A nanobody against the phosphatase KdsC, mutation by mutation

The starting design was a 116-residue nanobody (VHH) modelled against KdsC, the 3-deoxy-D-manno-octulosonate 8-phosphate phosphatase of Gammaproteobacteria.

Target sequence: MGNIDSQIIKKANAVDLLIFDVDGVLTDGGIYISENGEESKRFFAQDGHGIKILQSINVEIAILSGRYSKSVEVRGKELGIKFIIQNSKDKYSDFKKNFMDKYKPENVCFVGDDIVDINLMKDAGLSITVPGANYNDVRKHADWITPRLGGFGAARDVCDLIYYAKKKNGPE

Starting design: QVQLVESGGGLVQPGGRLRLSCAASGFISSITAMQWYRQSPGTERELVAAISAEDGPTDYGDSVKGRFTISRDNAKTTVYLEMNSLKPEDTATYYCSAGVFFFMYWGRGTQVTVSS

In silico complex, binder last:
Amino acid sequence: MGNIDSQIIKKANAVDLLIFDVDGVLTDGGIYISENGEESKRFFAQDGHGIKILQSINVEIAILSGRYSKSVEVRGKELGIKFIIQNSKDKYSDFKKNFMDKYKPENVCFVGDDIVDINLMKDAGLSITVPGANYNDVRKHADWITPRLGGFGAARDVCDLIYYAKKKNGPE
Amino acid sequence: QVQLVESGGGLVQPGGRLRLSCAASGFISSITAMQWYRQSPGTERELVAAISAEDGPTDYGDSVKGRFTISRDNAKTTVYLEMNSLKPEDTATYYCSAGVFFFMYWGRGTQVTVSS
């Protein structure tokens, strides 16, 4: 069967907040550090288009990263992302502090790829990872694994899934 | 619609090698990524290797890194898995999959058995 599970479509339909990890999700996980300690990252243009499409149908987009990079700030602002949270020491705590007054976990999609993401993945209504996730435990806590790799369309796959789910009156 | 047919499985001795093939047909121009997965009885299906369309990057499951290589032909209708230094724990049914947008299509699988 080449179809997506109807339970995944239901979860995607309920999403009001989509939270992305950066490294290994919006990027390929590459971190380019200069002699001066400046970081750069490579982002994928199609991911940005997917984010803008979801914003146009009132899905809030957020970034939640354990690292700091100015390039993430620049990219997020370019895309109109209001919530760019970096230097997170505990992503679940930062999720609760910044979002739970407005969003119920069942209306949250989180896309992560590493062990530090598991606690938030367990609580999010839709938890997604990418094919290159480092640990089987991350995959076991994901509802869905994107067809494309991080930095090469994984985030666009997520955006397209949510868009599809919200514009249909249910999949088959 | 995309159809996937795996071939190249079989019985091989430990330390041996095999080459798996997965031929895609149908609306193949829409394929964005292809993967190999495997499953042993009583276990969950696990990722073995992934390749992005358009000569993009590859990735591998931890247990096969350095031993297995995923590749595509120039026509991009067939994906391969070169399996070297095979171990008994590589024994599994190997499945090809393809992403079209966010949909996943699966082949029926081919058996690989690594045994003396």

Nothing was measured at the bench; all structures and effects on binding were computed. Residues are numbered sequentially along each chain, without an antibody numbering scheme.

The binder sat mainly against a target loop and a nearby helix. In its CDR1, Thr32 and Ala33 rested on target Arg148, and Gln35 hydrogen-bonded to the backbone of target Pro147. Framework Leu47 met target Pro131. In CDR2, Ala50 and Asp59 lay against target Leu149, and Pro57 against target Phe152. In CDR3, Phe102 nestled among target Ile4, Trp144, Asp160, Leu161 and Tyr164, while binder Phe103, Met104 and Tyr105 met target Ile4, Pro147 and Gly2, respectively.

Each design below mutated the binder that was best at the time, called the baseline.

1. Met104Thr gave predicted target engagement comparable to the baseline. In CDR3, methionine had rested on target Pro147, whereas the shorter threonine only grazed target Gly2 and Pro147. The methionine contact therefore seemed to contribute little. The baseline stayed as it was.

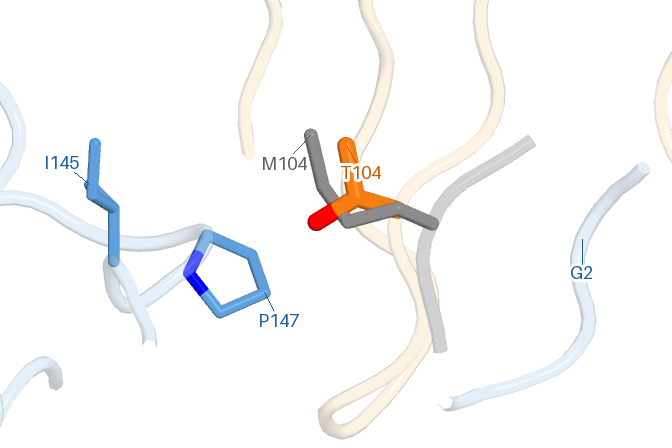
Met104Thr beside target Gly2, Ile145 and Pro147, with the old side chain gray, the new one orange and target residues blue. Throughout, dashed lines are the polar contacts of just the one model drawn; a bond that most other predictions lack is treated as absent in the text.

2. Consider Ser52Thr, Asp55Glu and Met104His, which together neither raised nor lowered predicted affinity. Binder His104 kept the contact with target Pro147 and added a hydrogen bond to the backbone of target Ile145. In CDR2, Thr52 only brushed the target, as serine had, and neither acid at position 55 made steady contact. The new bond brought no evident net gain, and nothing was kept.

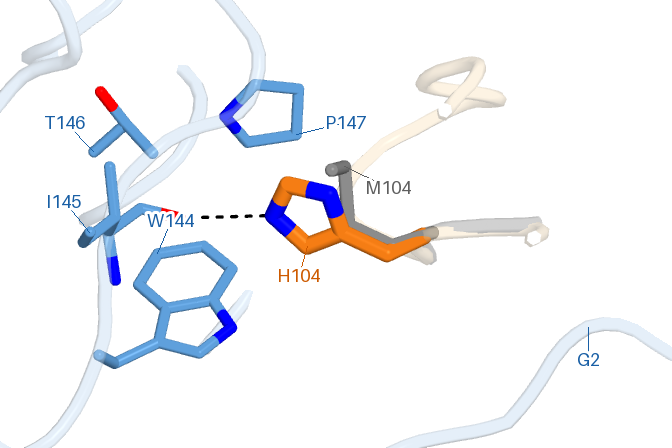
Met104His with target Trp144, Ile145, Thr146 and Pro147.

3. Pro57Phe with Tyr105Asp left the nanobody a weaker binder in the prediction. Binder Phe57 met target Phe152 as proline had, but binder Asp105 kept little of tyrosine's contact with target Gly2. A new hydrogen bond from binder Glu54 to target Gln46 apparently did not compensate. Either mutation could have been responsible, and both were dropped.

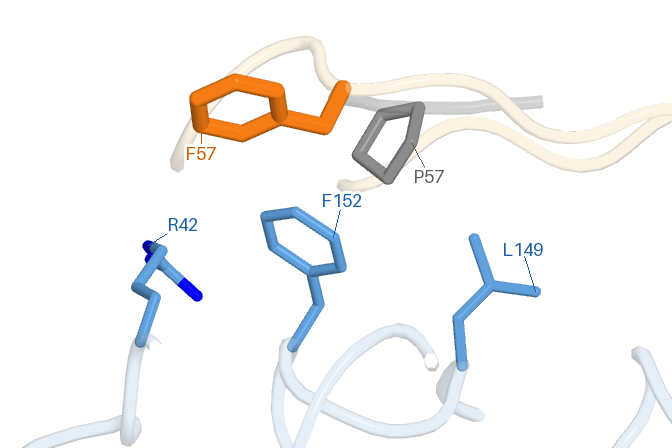
Pro57Phe with target Arg42, Leu149 and Phe152.

4. Gly99Asp, Phe103Asn and Tyr105Gln sharply reduced predicted engagement. The original CDR3 residues had skimmed target Pro147 and rested on target Ile4 and Gly2, respectively. The variant could not be placed reliably, so its contacts were unknown. Losing aromatic surface while adding a charge near the target loop was a plausible cause. The baseline stood.

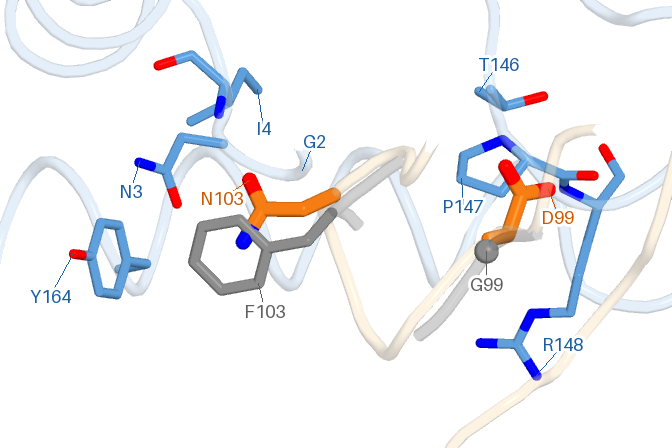
Phe103Asn and Gly99Asp laid onto the earlier pose, near target Ile4, Pro147 and Tyr164.

5. Consider Thr32Phe with Ser52Thr. Relative to the baseline, predicted affinity was lowered. In CDR1, Phe32 lay against target Arg148 just as threonine had, while binder Thr52 made only glancing contact with target Leu149 and Phe152. These contacts did not explain the decline, and the pair was discarded.

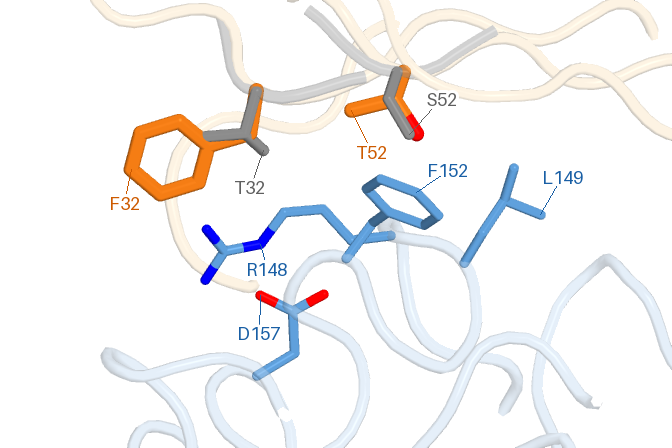
Thr32Phe and Ser52Thr with target Arg148, Leu149 and Phe152.

6. Asp59Glu left an equally good binder, as modelled. This CDR2 side chain kept its charge and its contact with target Leu149, and the longer glutamate also reached target Gly2's distant loop counterpart, Gly132. The extra reach made no clear difference, so binder Asp59 stayed.

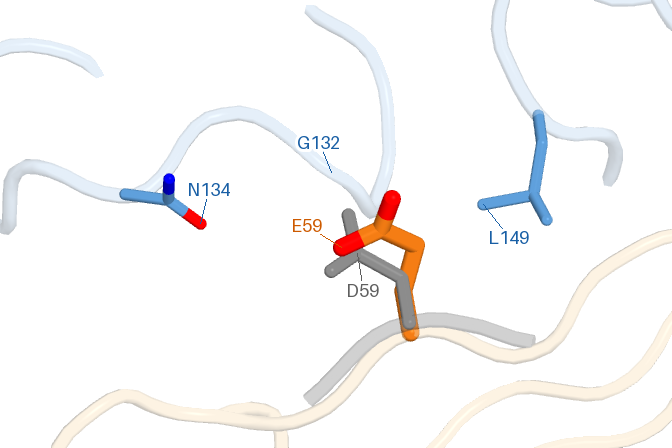
Asp59Glu with target Gly132, Asn134 and Leu149.

7. Ser52Thr, Ala53Val and Phe101Ser improved predicted engagement. In CDR3, Phe101 had merely skimmed target Pro147 and Asp157, whereas Ser101 hydrogen-bonded to target Asp160, a natural partner for a hydroxyl. Binder Thr52 settled against target Arg148, and binder Val53, like alanine, made no steady contact. Binder Ala33, Asp59 and Phe103 also gained contacts with target Pro147, Gly132 and Tyr164, respectively, suggesting a closer overall fit. No mutation could be credited alone, and all three entered the baseline.

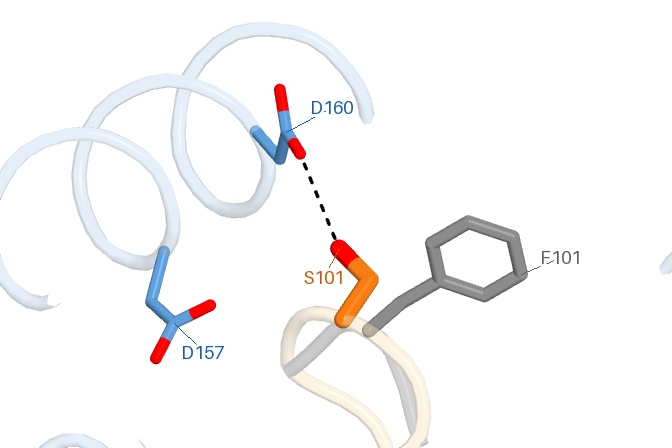
Phe101Ser with target Asp157 and Asp160.

8. Consider Met34Tyr with Asp55Glu, which raised predicted affinity. Binder Asp55 had lacked a steady partner, but the longer glutamate formed a salt bridge with target Arg42 and leaned on target Phe152. Position 34 in CDR1 made no lasting contact before or after. The bridge was an appealing explanation, yet Glu55 had not formed it in design 2, so it probably depended on the surrounding binder residues. Both mutations were carried forward.

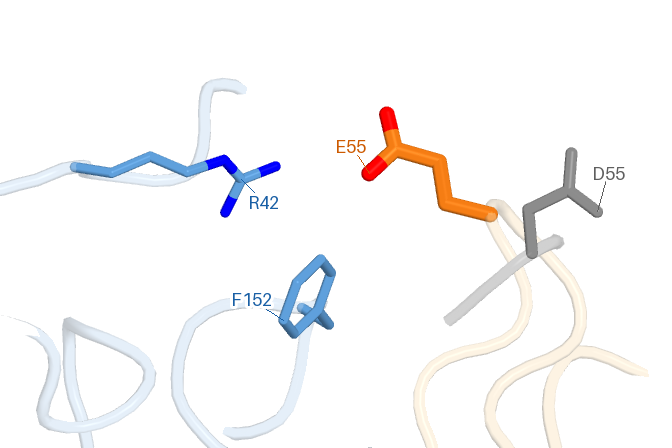
Asp55Glu with target Arg42 and Phe152.

9. Ala33Met with Phe102His left a far weaker predicted binder, with no dependable placement on the target. Binder Ala33 had fitted against target Pro147 and Arg148, and binder Phe102 among target Trp144, Asp160, Leu161 and Tyr164. Methionine may have crowded the loop, or the more polar histidine may have suited that largely hydrophobic patch poorly. Neither was kept.

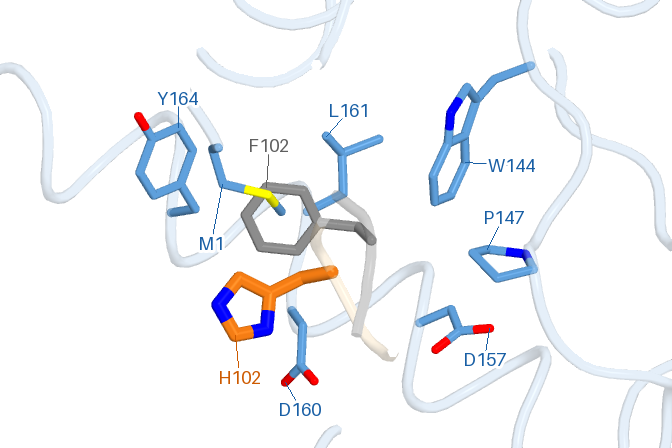
Phe102His with target Trp144, Asp160, Leu161 and Tyr164.

10. Phe102Leu with Tyr105Leu reduced predicted engagement. Binder Leu102 stayed in the hydrophobic patch and reached target Met1 and Ile4, but lost target Tyr164. Binder position 105 had no steady contact in either form. The pose shifted, moving binder Thr32 and Ala33 off target Arg148 and onto target Phe152 and Leu149, respectively. Leucine perhaps filled the patch less well than a flat ring. The baseline was unchanged.

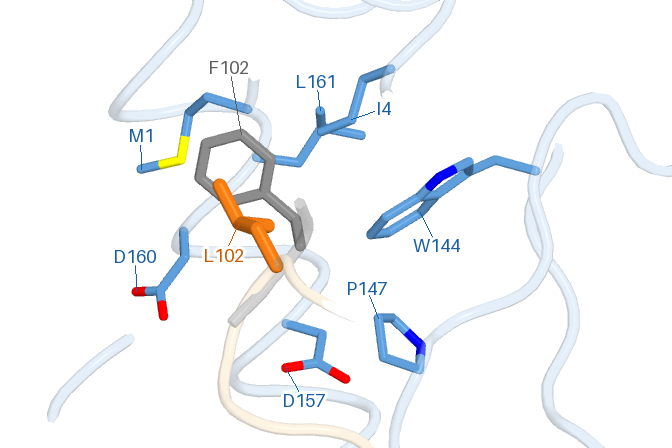
Phe102Leu with target Met1, Ile4, Trp144, Asp160 and Leu161.

11. Consider Ser101Lys with Tyr105Gln. Predicted affinity fell far below the baseline. Binder Lys101 lost serine's hydrogen bond to target Asp160 and only grazed target Pro147 and Asp157, so a positive charge near acids did not guarantee a salt bridge. Binder Gln105 gained contact with target Met1 and a hydrogen bond to the backbone of target Gly2, but binder Glu54 lost its bond to target Gln46. The losses apparently dominated, and both mutations were dropped.

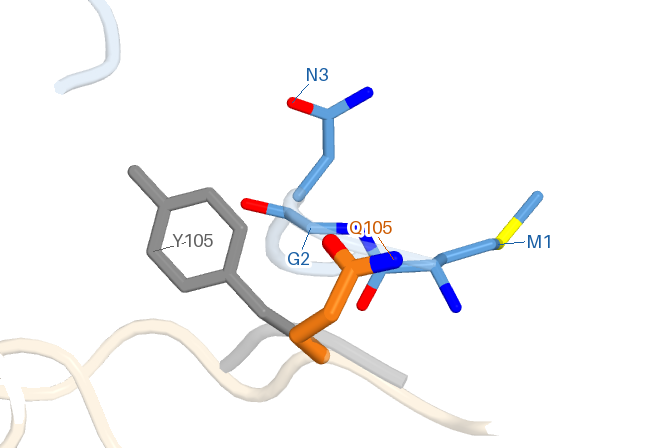
Tyr105Gln with target Met1, Gly2 and Asn3.

12. Thr32Tyr, Pro57Asp and Phe102Lys left a much weaker binder in the prediction, and its position was uncertain. Binder Pro57 had lain on target Leu149 and Phe152, and binder Phe102 in the patch around target Trp144. Charges probably suited these nonpolar surfaces badly, though a bulky tyrosine beside target Arg148 could also have contributed. None was retained.

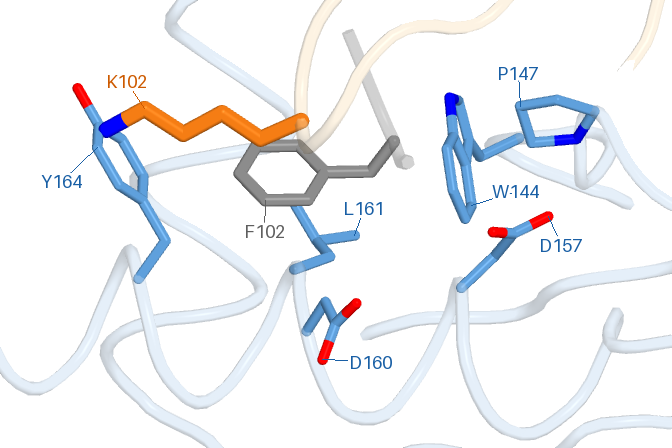
Phe102Lys laid onto the earlier pose, near target Trp144, Asp160, Leu161 and Tyr164.

13. Met104Tyr improved predicted engagement. Like the baseline's methionine, tyrosine touched target Pro147 and shared a backbone-to-backbone hydrogen bond with target Asn3. It also lay against target Trp144 and hydrogen-bonded to the backbone of target Ile145 and Thr146. As the only mutation, it earned the credit and joined the baseline. Threonine and histidine had brought no gain in earlier backgrounds, suggesting that the benefit came from a large ring with a far-reaching hydroxyl.

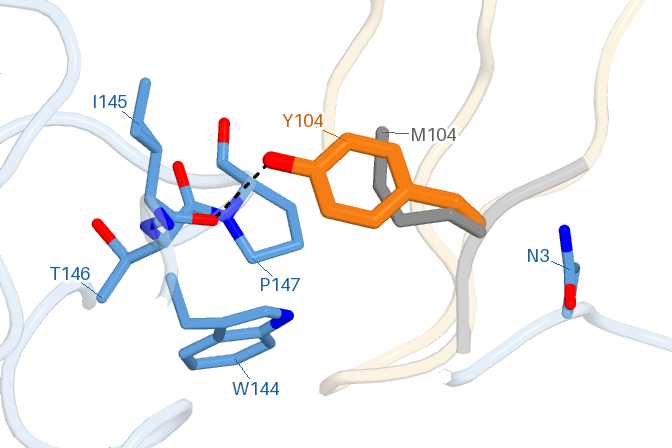
Met104Tyr with target Asn3, Trp144, Ile145, Thr146 and Pro147.

14. Consider Gln35Phe, Pro57Trp and Tyr105Asn, which greatly lowered predicted affinity. Binder Phe35 touched target Leu149 but could not replace glutamine's hydrogen bond to the backbone of target Pro147. Binder Trp57 kept proline's partners, while binder Asn105 lost the hold that tyrosine by then had on target Met1 and Gly2. Despite new bonds to target Phe152 and Asp157, binder Thr32 and Ala33 left target Arg148, hinting that added bulk had unseated CDR1. The baseline stood.

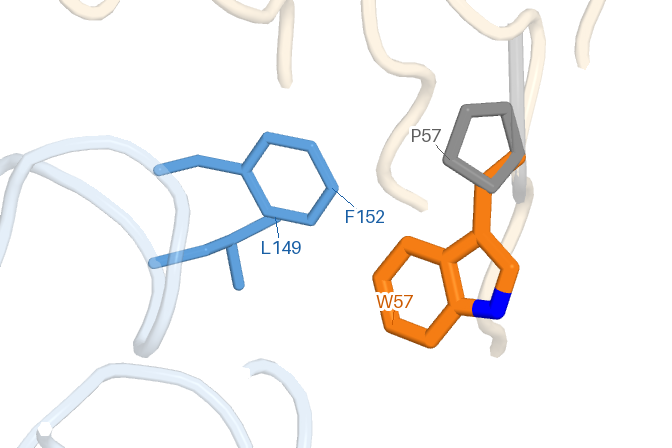
Pro57Trp with target Leu149 and Phe152, the old binder laid onto the new pose.

15. Pro57Phe with Tyr105Lys left a far weaker binder, as modelled. Binder Phe57 added target Asp28 to proline's contacts, but binder Lys105 let go of target Met1 and Gly2. Although some contacts formed elsewhere, binder Ala33, Ala50 and Thr52 lost target Pro147, Pro131 and Arg148, respectively. As in designs 3 and 14, the effect of a larger residue 57 could not be separated from that of losing Tyr105. Neither mutation was kept.

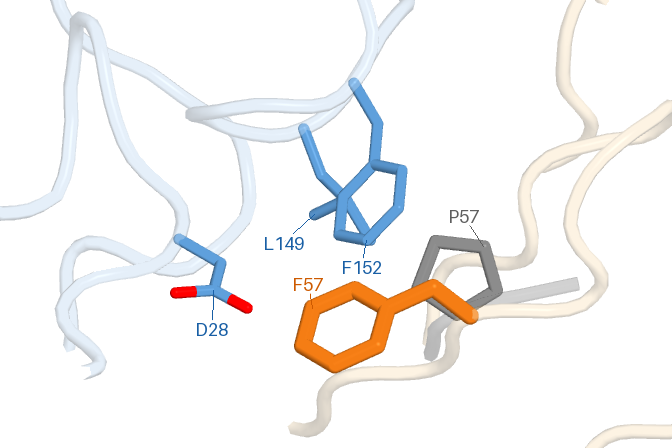
Pro57Phe with target Asp28, Leu149 and Phe152.

16. Thr52Ser, Phe102Asn and Tyr105Leu severely reduced predicted engagement, and no trustworthy complex emerged. The mutations removed a methyl group near target Arg148 and Phe152, the ring in the hydrophobic patch, and the tyrosine at the target's N-terminus. A small polar amide at binder position 102 was a likely contributor, though it was not tested alone. The baseline remained.

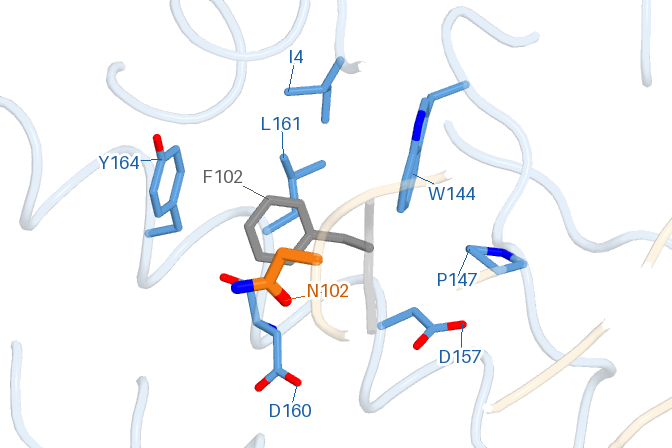
Phe102Asn laid onto the earlier pose, near target Ile4, Trp144, Leu161 and Tyr164.

17. Consider Gly99Ser with Phe102Lys. Predicted affinity was much lower, and the binder could not be positioned with confidence. Binder Gly99 had lightly touched target Pro147, perhaps leaving little room for a side chain. As in design 12, lysine seemed a poor substitute for binder Phe102, even with target Asp160 nearby. Both mutations were discarded.

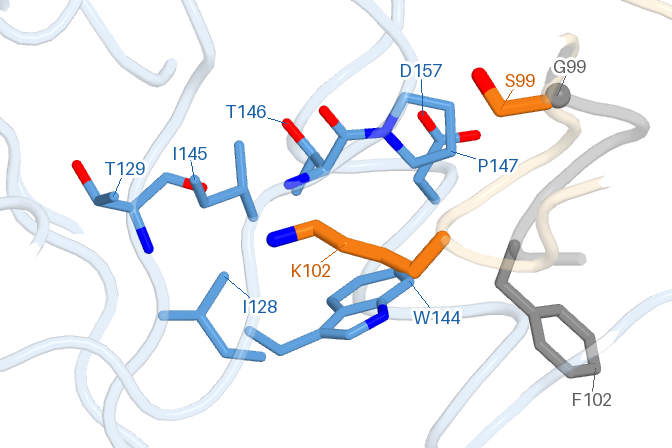
Phe102Lys and Gly99Ser laid onto the earlier pose, near target Trp144, Pro147 and Asp157.

18. Thr52Ile left a far weaker predicted binder. In CDR2, threonine had rested on target Arg148 and Phe152 and hydrogen-bonded to the backbone of target Leu149. Isoleucine touched target Arg148 and Leu149 but made no such bond. Binder Ala33 also lost target Pro147, and binder Glu54 lost target Phe44 and Gln46. Exchanging a hydroxyl for a larger nonpolar group probably disturbed the neighboring fit as well, and Thr52 stayed.

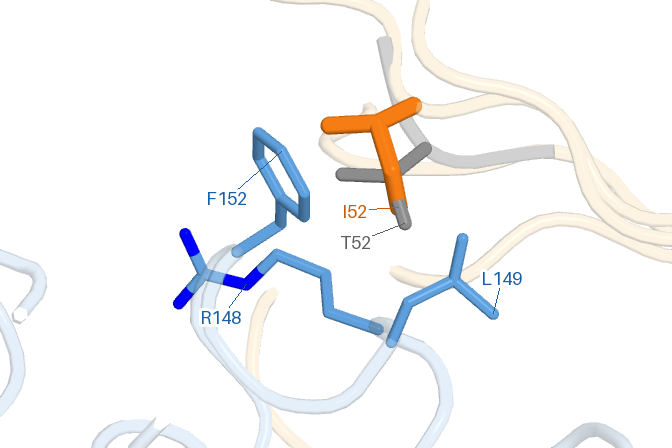
Thr52Ile with target Arg148, Leu149 and Phe152.

Design 13 was the best overall, carrying Met34Tyr, Ser52Thr, Ala53Val, Asp55Glu, Phe101Ser and Met104Tyr. It was predicted to bind far better than the start, and its interface was modelled with confidence.

Final design: QVQLVESGGGLVQPGGRLRLSCAASGFISSITAYQWYRQSPGTERELVAAITVEEGPTDYGDSVKGRFTISRDNAKTTVYLEMNSLKPEDTATYYCSAGVSFFYYWGRGTQVTVSS

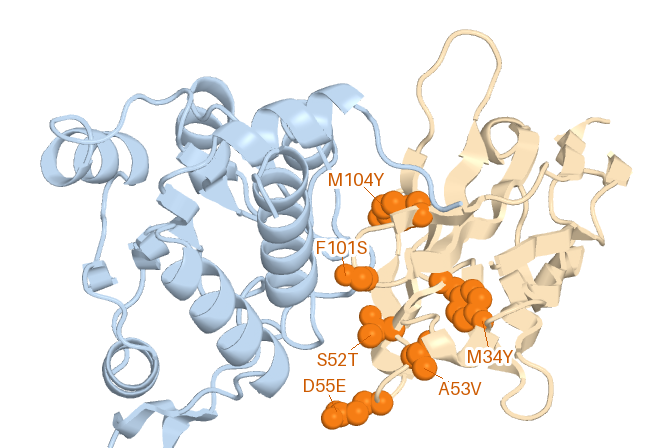
The whole final complex, with the target pale blue, the binder pale orange and side chains that differ from the start as orange spheres.

In the binder's CDR3, the predictions favored Phe102 in the patch formed by target Ile4, Trp144, Asp160, Leu161 and Tyr164, with binder Phe103 and Tyr105 covering the target's N-terminus. These aromatics were only ever replaced alongside other residues, so their individual importance was inferred. The clearest gain was binder Tyr104, which combined ring contact with hydrogen bonds to the target backbone. A small hydroxyl side chain at binder position 101 appeared to suit target Asp160.

Along the target loop from Pro147 to Phe152, the predictions favored the binder's compact Thr32, Ala33 and Pro57, with Gln35 and Thr52 bonding to the target backbone. Nearby, binder Glu54 and Glu55 reached target Gln46 and Arg42, respectively. The predictions argued most directly against isoleucine at binder position 52. On the evidence of combined mutations, they also disfavored polar or charged residues at 102, lysine at 101, replacement of Gly99 or Tyr105, and added bulk at 32, 33, 35 or 57.